Substitutions in a minibinder against a DUF5085 domain protein

The target is a DUF5085 domain-containing protein from Lactobacillales.

Target sequence: MRYRVAEGVGNRDSFFVENVVRRRQTFHFSEMTERLDSFMHAVQALGLHPNDTLFYSLNNTPYDENVDIEFFLPVKETYVESDEFIFSSYFEMNNMILTTVDNNYETLTEVAYARLLWTLEANNKEMNTPFYHILPADGSGQVIVFLGYAY

Starting binder: MVEELKEILEELINNEDTPYQYKLAFRGIYRLLSSEELSEEEKEKIVEEYSRMVRRLRRRMRR

This is the structural model for those sequences.
Amino acid sequence: MRYRVAEGVGNRDSFFVENVVRRRQTFHFSEMTERLDSFMHAVQALGLHPNDTLFYSLNNTPYDENVDIEFFLPVKETYVESDEFIFSSYFEMNNMILTTVDNNYETLTEVAYARLLWTLEANNKEMNTPFYHILPADGSGQVIVFLGYAY
Amino acid sequence: MVEELKEILEELINNEDTPYQYKLAFRGIYRLLSSEELSEEEKEKIVEEYSRMVRRLRRRMRR
Repeated sequence: MRYRVAEGVGNRDSFFVENVVRRRQTFHFSEMTERLDSFMHAVQALGLHPNDTLFYSLNNTPYDENVDIEFFLPVKETYVESDEFIFSSYFEMNNMILTTVDNNYETLTEVAYARLLWTLEANNKEMNTPFYHILPADGSGQVIVFLGYAY
Repeated sequence: MVEELKEILEELINNEDTPYQYKLAFRGIYRLLSSEELSEEEKEKIVEEYSRMVRRLRRRMRR
């Protein structure tokens, strides 16, 4: 079967991480760094140990400059009970497509969304998730953007 | 045409029934077509890439 993809869109494997702490908040987009730092501070304050890279979902179109964002961090602990987080034993996505953004993130991330949606449209698939973003580890520069779909 | 596609994008972005993921993507395309950093040739290429998808969605939303 041939699969049509936009330039720069990768074909999918599953995405699976275990032991994920989560926090969903709505805030002004200019506070993004502050809110990410607050999330990571709460992780450290509970003595939790990151096990993989942080990722986040964007869950709205921010016409009023407020973003509805959920942060996700896999941790080494197999259970976390805290008012600071929701804990999930795993996060799994089996039908996904992804692309990368190297620079000019404010503008080019939304173009990445368009490339992902074009690919789904070209293959008669319907999205069923928000857009997710894997932030680069220190020294990288690429943001990975991915989206799940229904077969 | 660049201006024609921008009008359709604006219509879809402002439609309450357009799924928000499409609105995010269409904002991205609209900003590219409005950019002073891209040549007209580059904008025409974007129009060629996305025009069919955008017009198909508008047709579905108007039903």

All the structures here are computed, and each effect is a prediction based on the modeled interface, not a measurement.

1. Flagging A25G with Y50F: probably looser than the starting binder, our first reference. A25, in the binder's second helix, rests against the target's Y113 and A114, which glycine only grazes. Position 50, in the third helix, keeps the target's A114 but trades its W118 for R115. Glycine removes a methyl group and tends to destabilize helices, so it is the likelier culprit, though the pairing leaves that open.

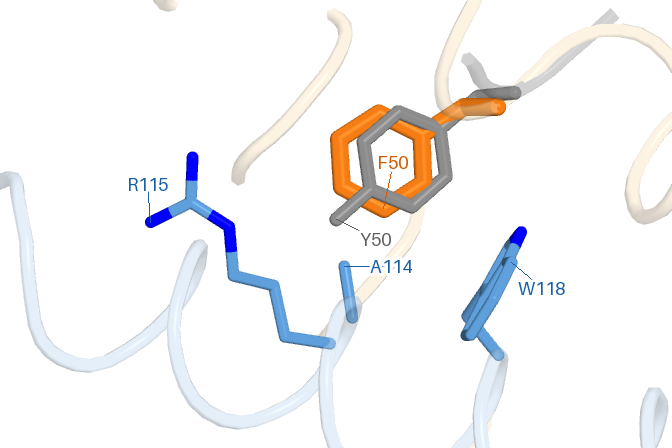
Y50F beside target A114, R115 and W118, with the old side chain in gray, the new one in orange and target residues in blue. Here and below, any dashes link polar atoms that lie close in one sampled model; a bond that most other predictions lack is treated as absent in the text.

2. Introducing L24A and R56K into the binder sharply lowers its predicted affinity. L24, in the second helix, fits among the target's L58, T61, Y113 and F131, whereas alanine reaches only Y113 and E110. K56, in the third helix, gains a salt bridge to the target's E121, but that apparently cannot make up for emptying a largely hydrophobic site.

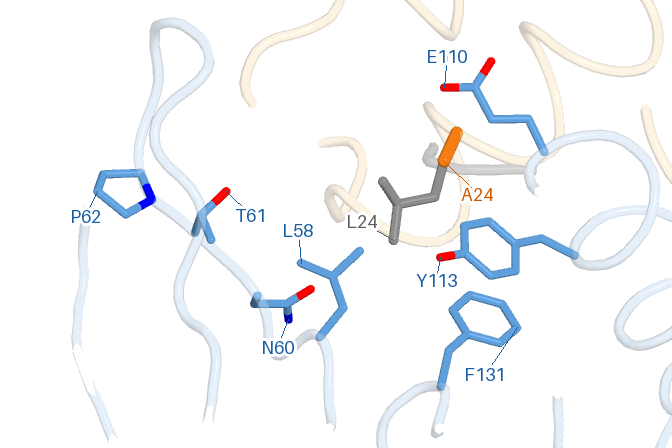
L24A, with target L58, T61, E110, Y113 and F131.

3. What is modeled here is A25V with R27F, and it appears to impair binding severely. Valine adds the target's L117 and F131 to the alanine's contacts. F27, also in the second helix, gives up the salt bridge to the target's E110 and lies against its T61 and Y63. Binder I13, L32 and E49 lose contacts too, so the extra bulk may be unseating the binder, on top of the lost charge pair.

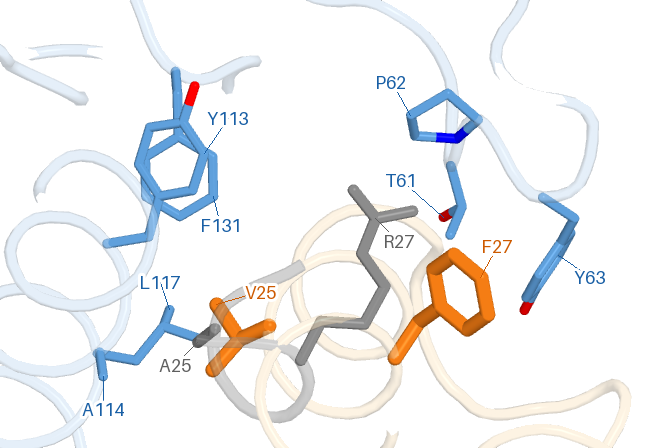
A25V and R27F, with target T61, Y63, Y113, A114, L117 and F131.

4. With E7R and R52F, the predicted affinity stays about where it was. Position 7, in the first helix, has no lasting contact with the target as either residue. In the third helix, F52 meets the target's E121 and A122, where arginine had no stable partner. The added contact brings no net gain in this pairing, and the starting binder remains the reference.

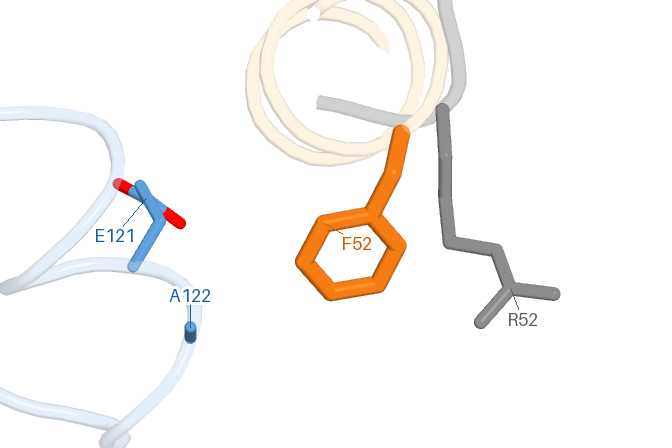
R52F, with target E121 and A122.

5. Flagging P19K with A25G: probably looser than the reference. P19, in the loop before the second helix, lies against the target's M127, and lysine exchanges that for a salt bridge to the target's E126. G25 again only brushes the target's surface around Y113 and A114. Both mutants carrying this glycine fare worse, which strengthens the suspicion that the alanine's methyl group matters.

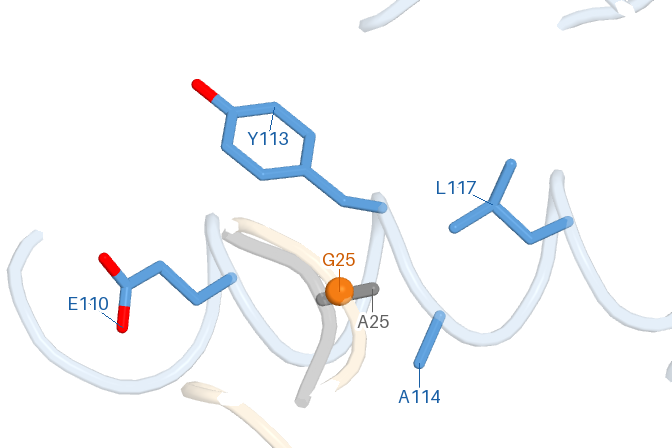
A25G, with target E110, Y113, A114 and L117.

6. Introducing I13M and R52F raises the binder's predicted affinity. Position 13, in the first helix, loses its side-chain contact and backbone hydrogen bond with the target's Y63, and F52 only skims the target's E121. Binder Y20 does gain a hydrogen bond to the backbone of target L58, but that also appears in mutants 1 and 5, so the contacts do not really explain the gain. Both substitutions go into the new reference.

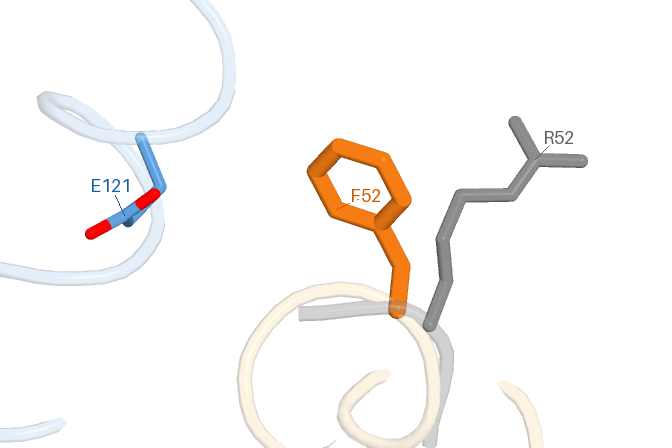
R52F, with target E121.

7. What is modeled next is Y20T with R56N, and it appears to weaken binding. Y20, early in the second helix, lies along the target's N59 and N60 and hydrogen bonds to the backbone of its L58 and N59. Threonine retains only contact with N60. In this reference, R56 forms a salt bridge with the target's E121 and a hydrogen bond with its N124, while asparagine manages only a hydrogen bond to E121. Both replacements are probably too short, and asparagine also lacks the charge.

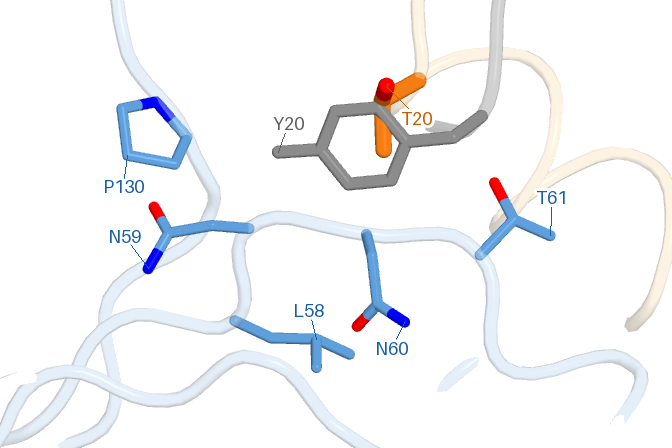
Y20T, with target L58, N59, N60 and T61.

8. With Y20Q and F52V, the predicted affinity falls steeply. Glutamine sits against the target's N60 and T61 but loses the hydrogen bonds to its L58 and N59, and valine gives up the phenylalanine's light touch on target E121. A flexible polar side chain seems a poor stand-in for a rigid ring tipped with a hydroxyl, although F52V may share the blame.

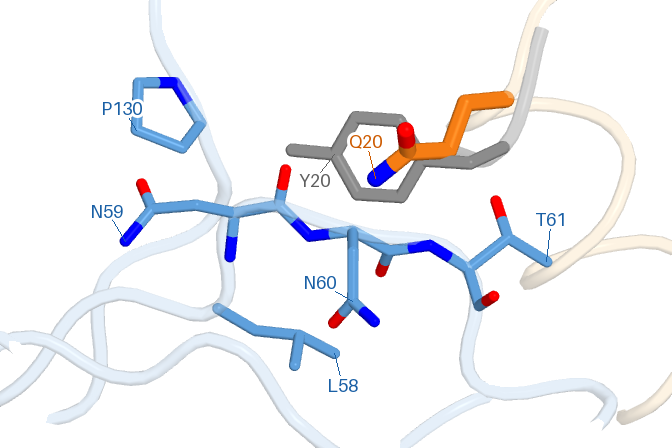
Y20Q, with target L58, N59, N60 and T61.

9. Flagging Y20L with A25L: probably much looser than the reference. L20 has no hydroxyl to offer and contacts only the target's T61. L25 leaves the target's Y113 and extends to its L117 and W118. The whole binder shifts, with its Q21 losing the target's M127 and F131 and its Y22 losing L117. My reading is that leucine is too large for position 25, just as the anchor at position 20 is removed.

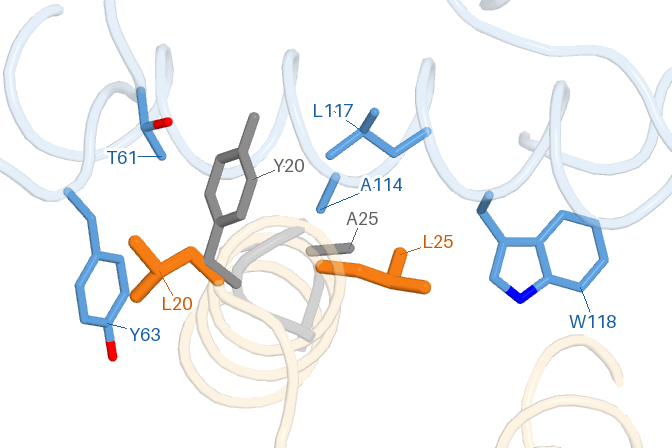
Y20L and A25L, with the old binder overlaid on the new pose, near target T61, Y63, A114, L117 and W118.

10. Introducing Y50F and R63Q raises the predicted affinity. Position 63, the binder's last residue, stays clear of the target either way. Y50 touches the target's A114 and W118, while F50 settles against its V111, A114 and R115. Binder E49 gains a salt bridge to target R115, and binder M53 reaches target A114. Dropping the hydroxyl plausibly suits this mostly nonpolar patch, which would point to the glycine as the problem in mutant 1, though Y50F is never tested alone. This mutant becomes the reference.

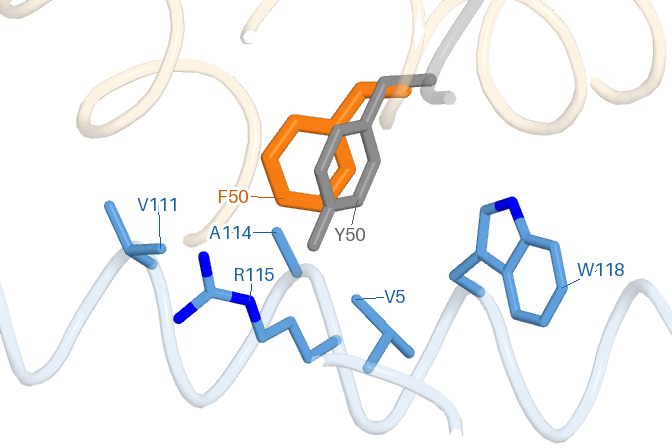
Y50F, with target V111, A114, R115 and W118.

11. What is modeled in this case is F52Y with M53I, and it appears to impair binding. By now F52 covers the target's W118, E121 and A122, of which tyrosine keeps only W118. M53, next to it in the third helix, spans the target's A114, L117, W118 and E121, while isoleucine keeps L117 and W118. The added hydroxyl may displace the ring, and a shorter, branched side chain probably cannot follow the surface as methionine does.

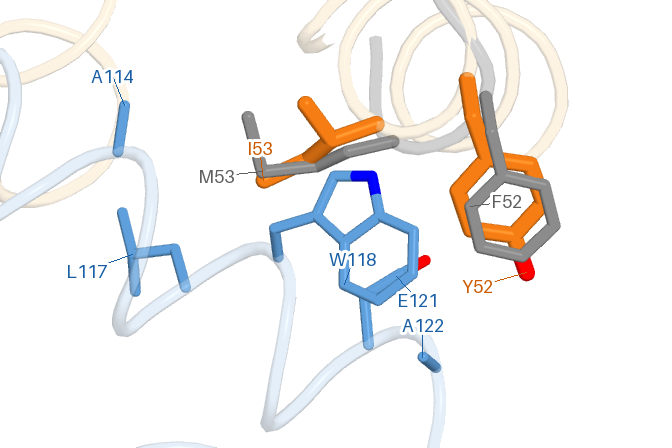
M53I and F52Y, with target A114, L117, W118, E121 and A122.

12. With P19L and L24Q, the predicted affinity drops a long way. L19 makes only glancing contact with the target's M127. Q24 still reaches the target's T61, Y113 and F131 and adds a hydrogen bond to the backbone of its N60, but loses its L58. Burying a polar amide among these side chains is probably costly. Taken with mutant 2, this suggests that position 24 needs both bulk and hydrophobicity.

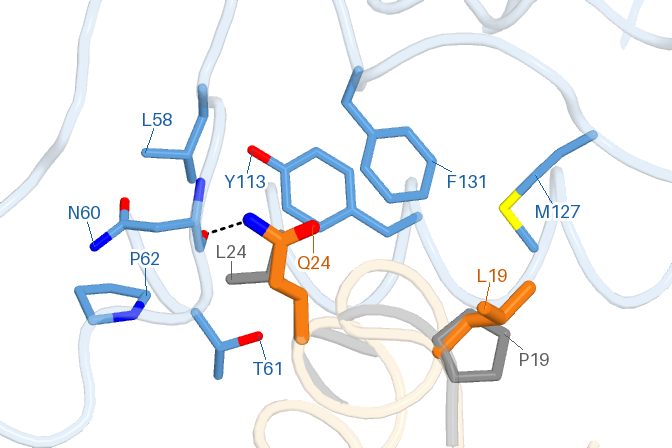
L24Q and P19L, with target L58, N60, T61, Y113, M127 and F131.

13. Flagging E48K with F52R: probably far looser than the reference. Position 48, in the third helix, does not engage the target before or after. Restoring arginine at position 52 forfeits the contacts with the target's W118, E121 and A122, and binder M53 loses target A114. That supports a role for the phenylalanine in this background, but the charge reversal at position 48 could also contribute.

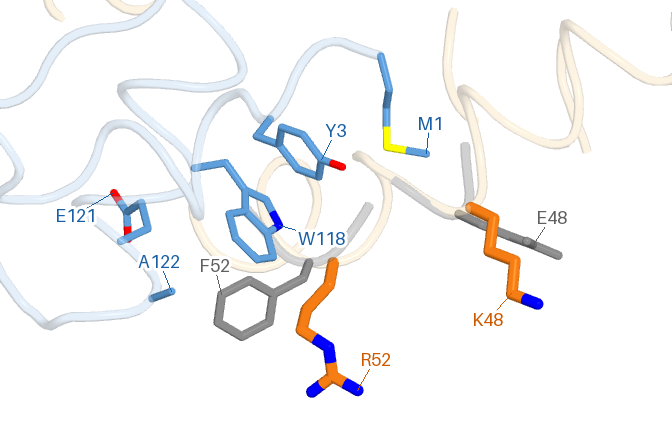
F52R and E48K, with target M1, Y3, W118, E121 and A122.

14. Introducing Y20L and R60L greatly lowers the predicted affinity. L20 touches the target's N60 and T61 without the tyrosine's hydrogen bonds. L60, late in the third helix, loses the arginine's salt bridge to the target's E121 and finds no other partner. Binder R31 and F52 also lose contacts. Polar anchors disappear at both ends of the interface, and leucine apparently offers little in exchange.

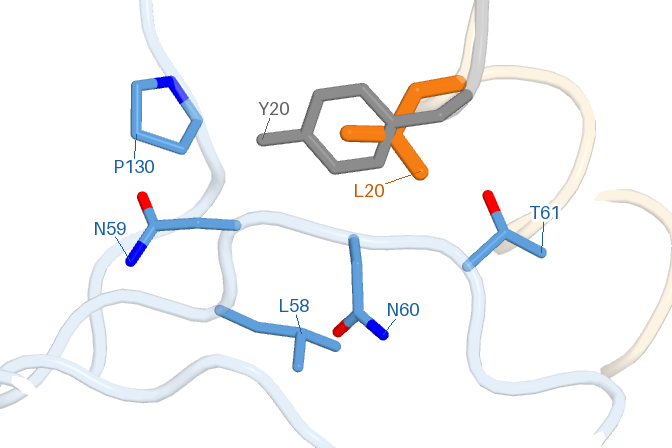
Y20L, with target L58, N59, N60 and T61.

15. What is modeled now is I29T with R56F, and it appears to weaken binding considerably. I29, in the second helix, leans on the target's A114, which the smaller, more polar threonine hardly reaches. F56 loses the arginine's bonds to the target's E121 and N124 and makes no lasting contact. As in mutant 7, removing the charge at position 56 accompanies a decline, as one would expect opposite a glutamate.

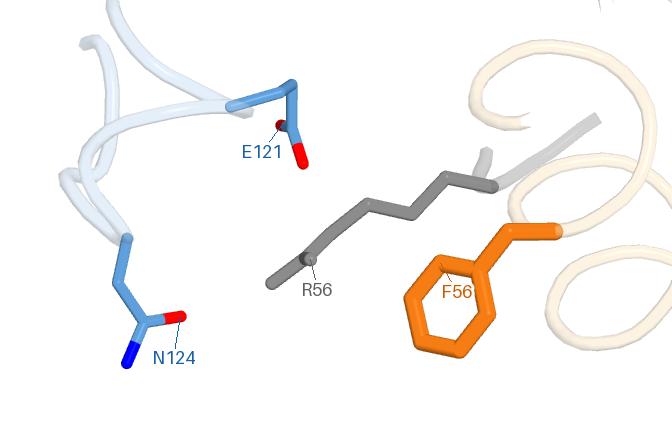
R56F, with target E121 and N124.

16. With I46V and L57V, the predicted affinity rises. Both positions are in the third helix, and 46 stays out of contact with the target. V57 sits against the target's E121, which leucine only grazed, while binder Y22 loses target M127 and binder M53 loses target L117. The smaller side chains may let the helix seat better, but the contacts give no clear explanation. Both substitutions are kept.

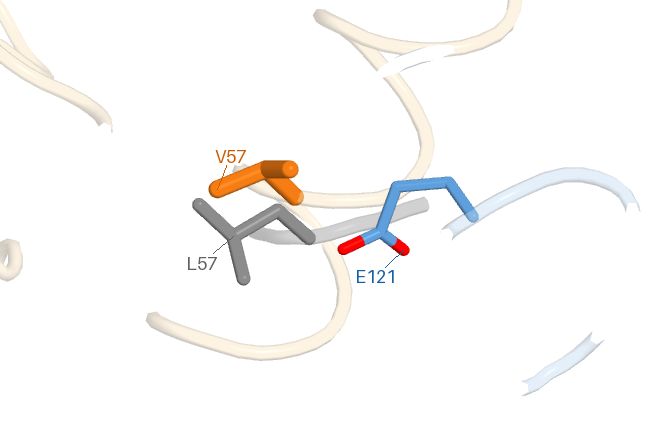
L57V, with target E121.

Mutant 16 is the best design overall, carrying I13M, I46V, Y50F, R52F, L57V and R63Q. It is predicted to bind much more tightly than the starting binder, and its interface is modeled with confidence.

Final binder: MVEELKEILEELMNNEDTPYQYKLAFRGIYRLLSSEELSEEEKEKVVEEFSFMVRRVRRRMRQ

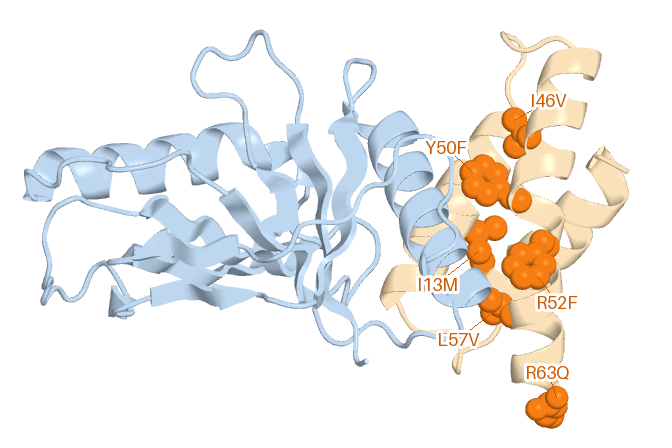
The final complex, with the target in pale blue, the binder in pale orange and the side chains that differ from the start as orange spheres.

Since every mutant pairs two substitutions, preferences at single positions are inferences. In the binder's second helix, the predictions favor tyrosine at 20 for hydrogen bonding to the target's backbone at L58 and N59, a bulky hydrophobic leucine at 24 against the target's L58 and Y113, and alanine at 25 and isoleucine at 29 over the target's A114. In the third helix, they favor phenylalanine at 50 and 52 and a flexible methionine at 53, together covering the target's helix from V111 to A122, with valine tentatively preferred at 57. Around this core, the favored design has complementary charges: binder R27 and R31 facing target E110, binder R56 and R60 facing target E121, and binder E49 facing target R115.

The predictions argue against replacing the tyrosine at 20 with a smaller or nonaromatic residue, making 24 small or polar, putting glycine or anything larger than alanine at 25, and removing the positive charge at 27, 56 or 60.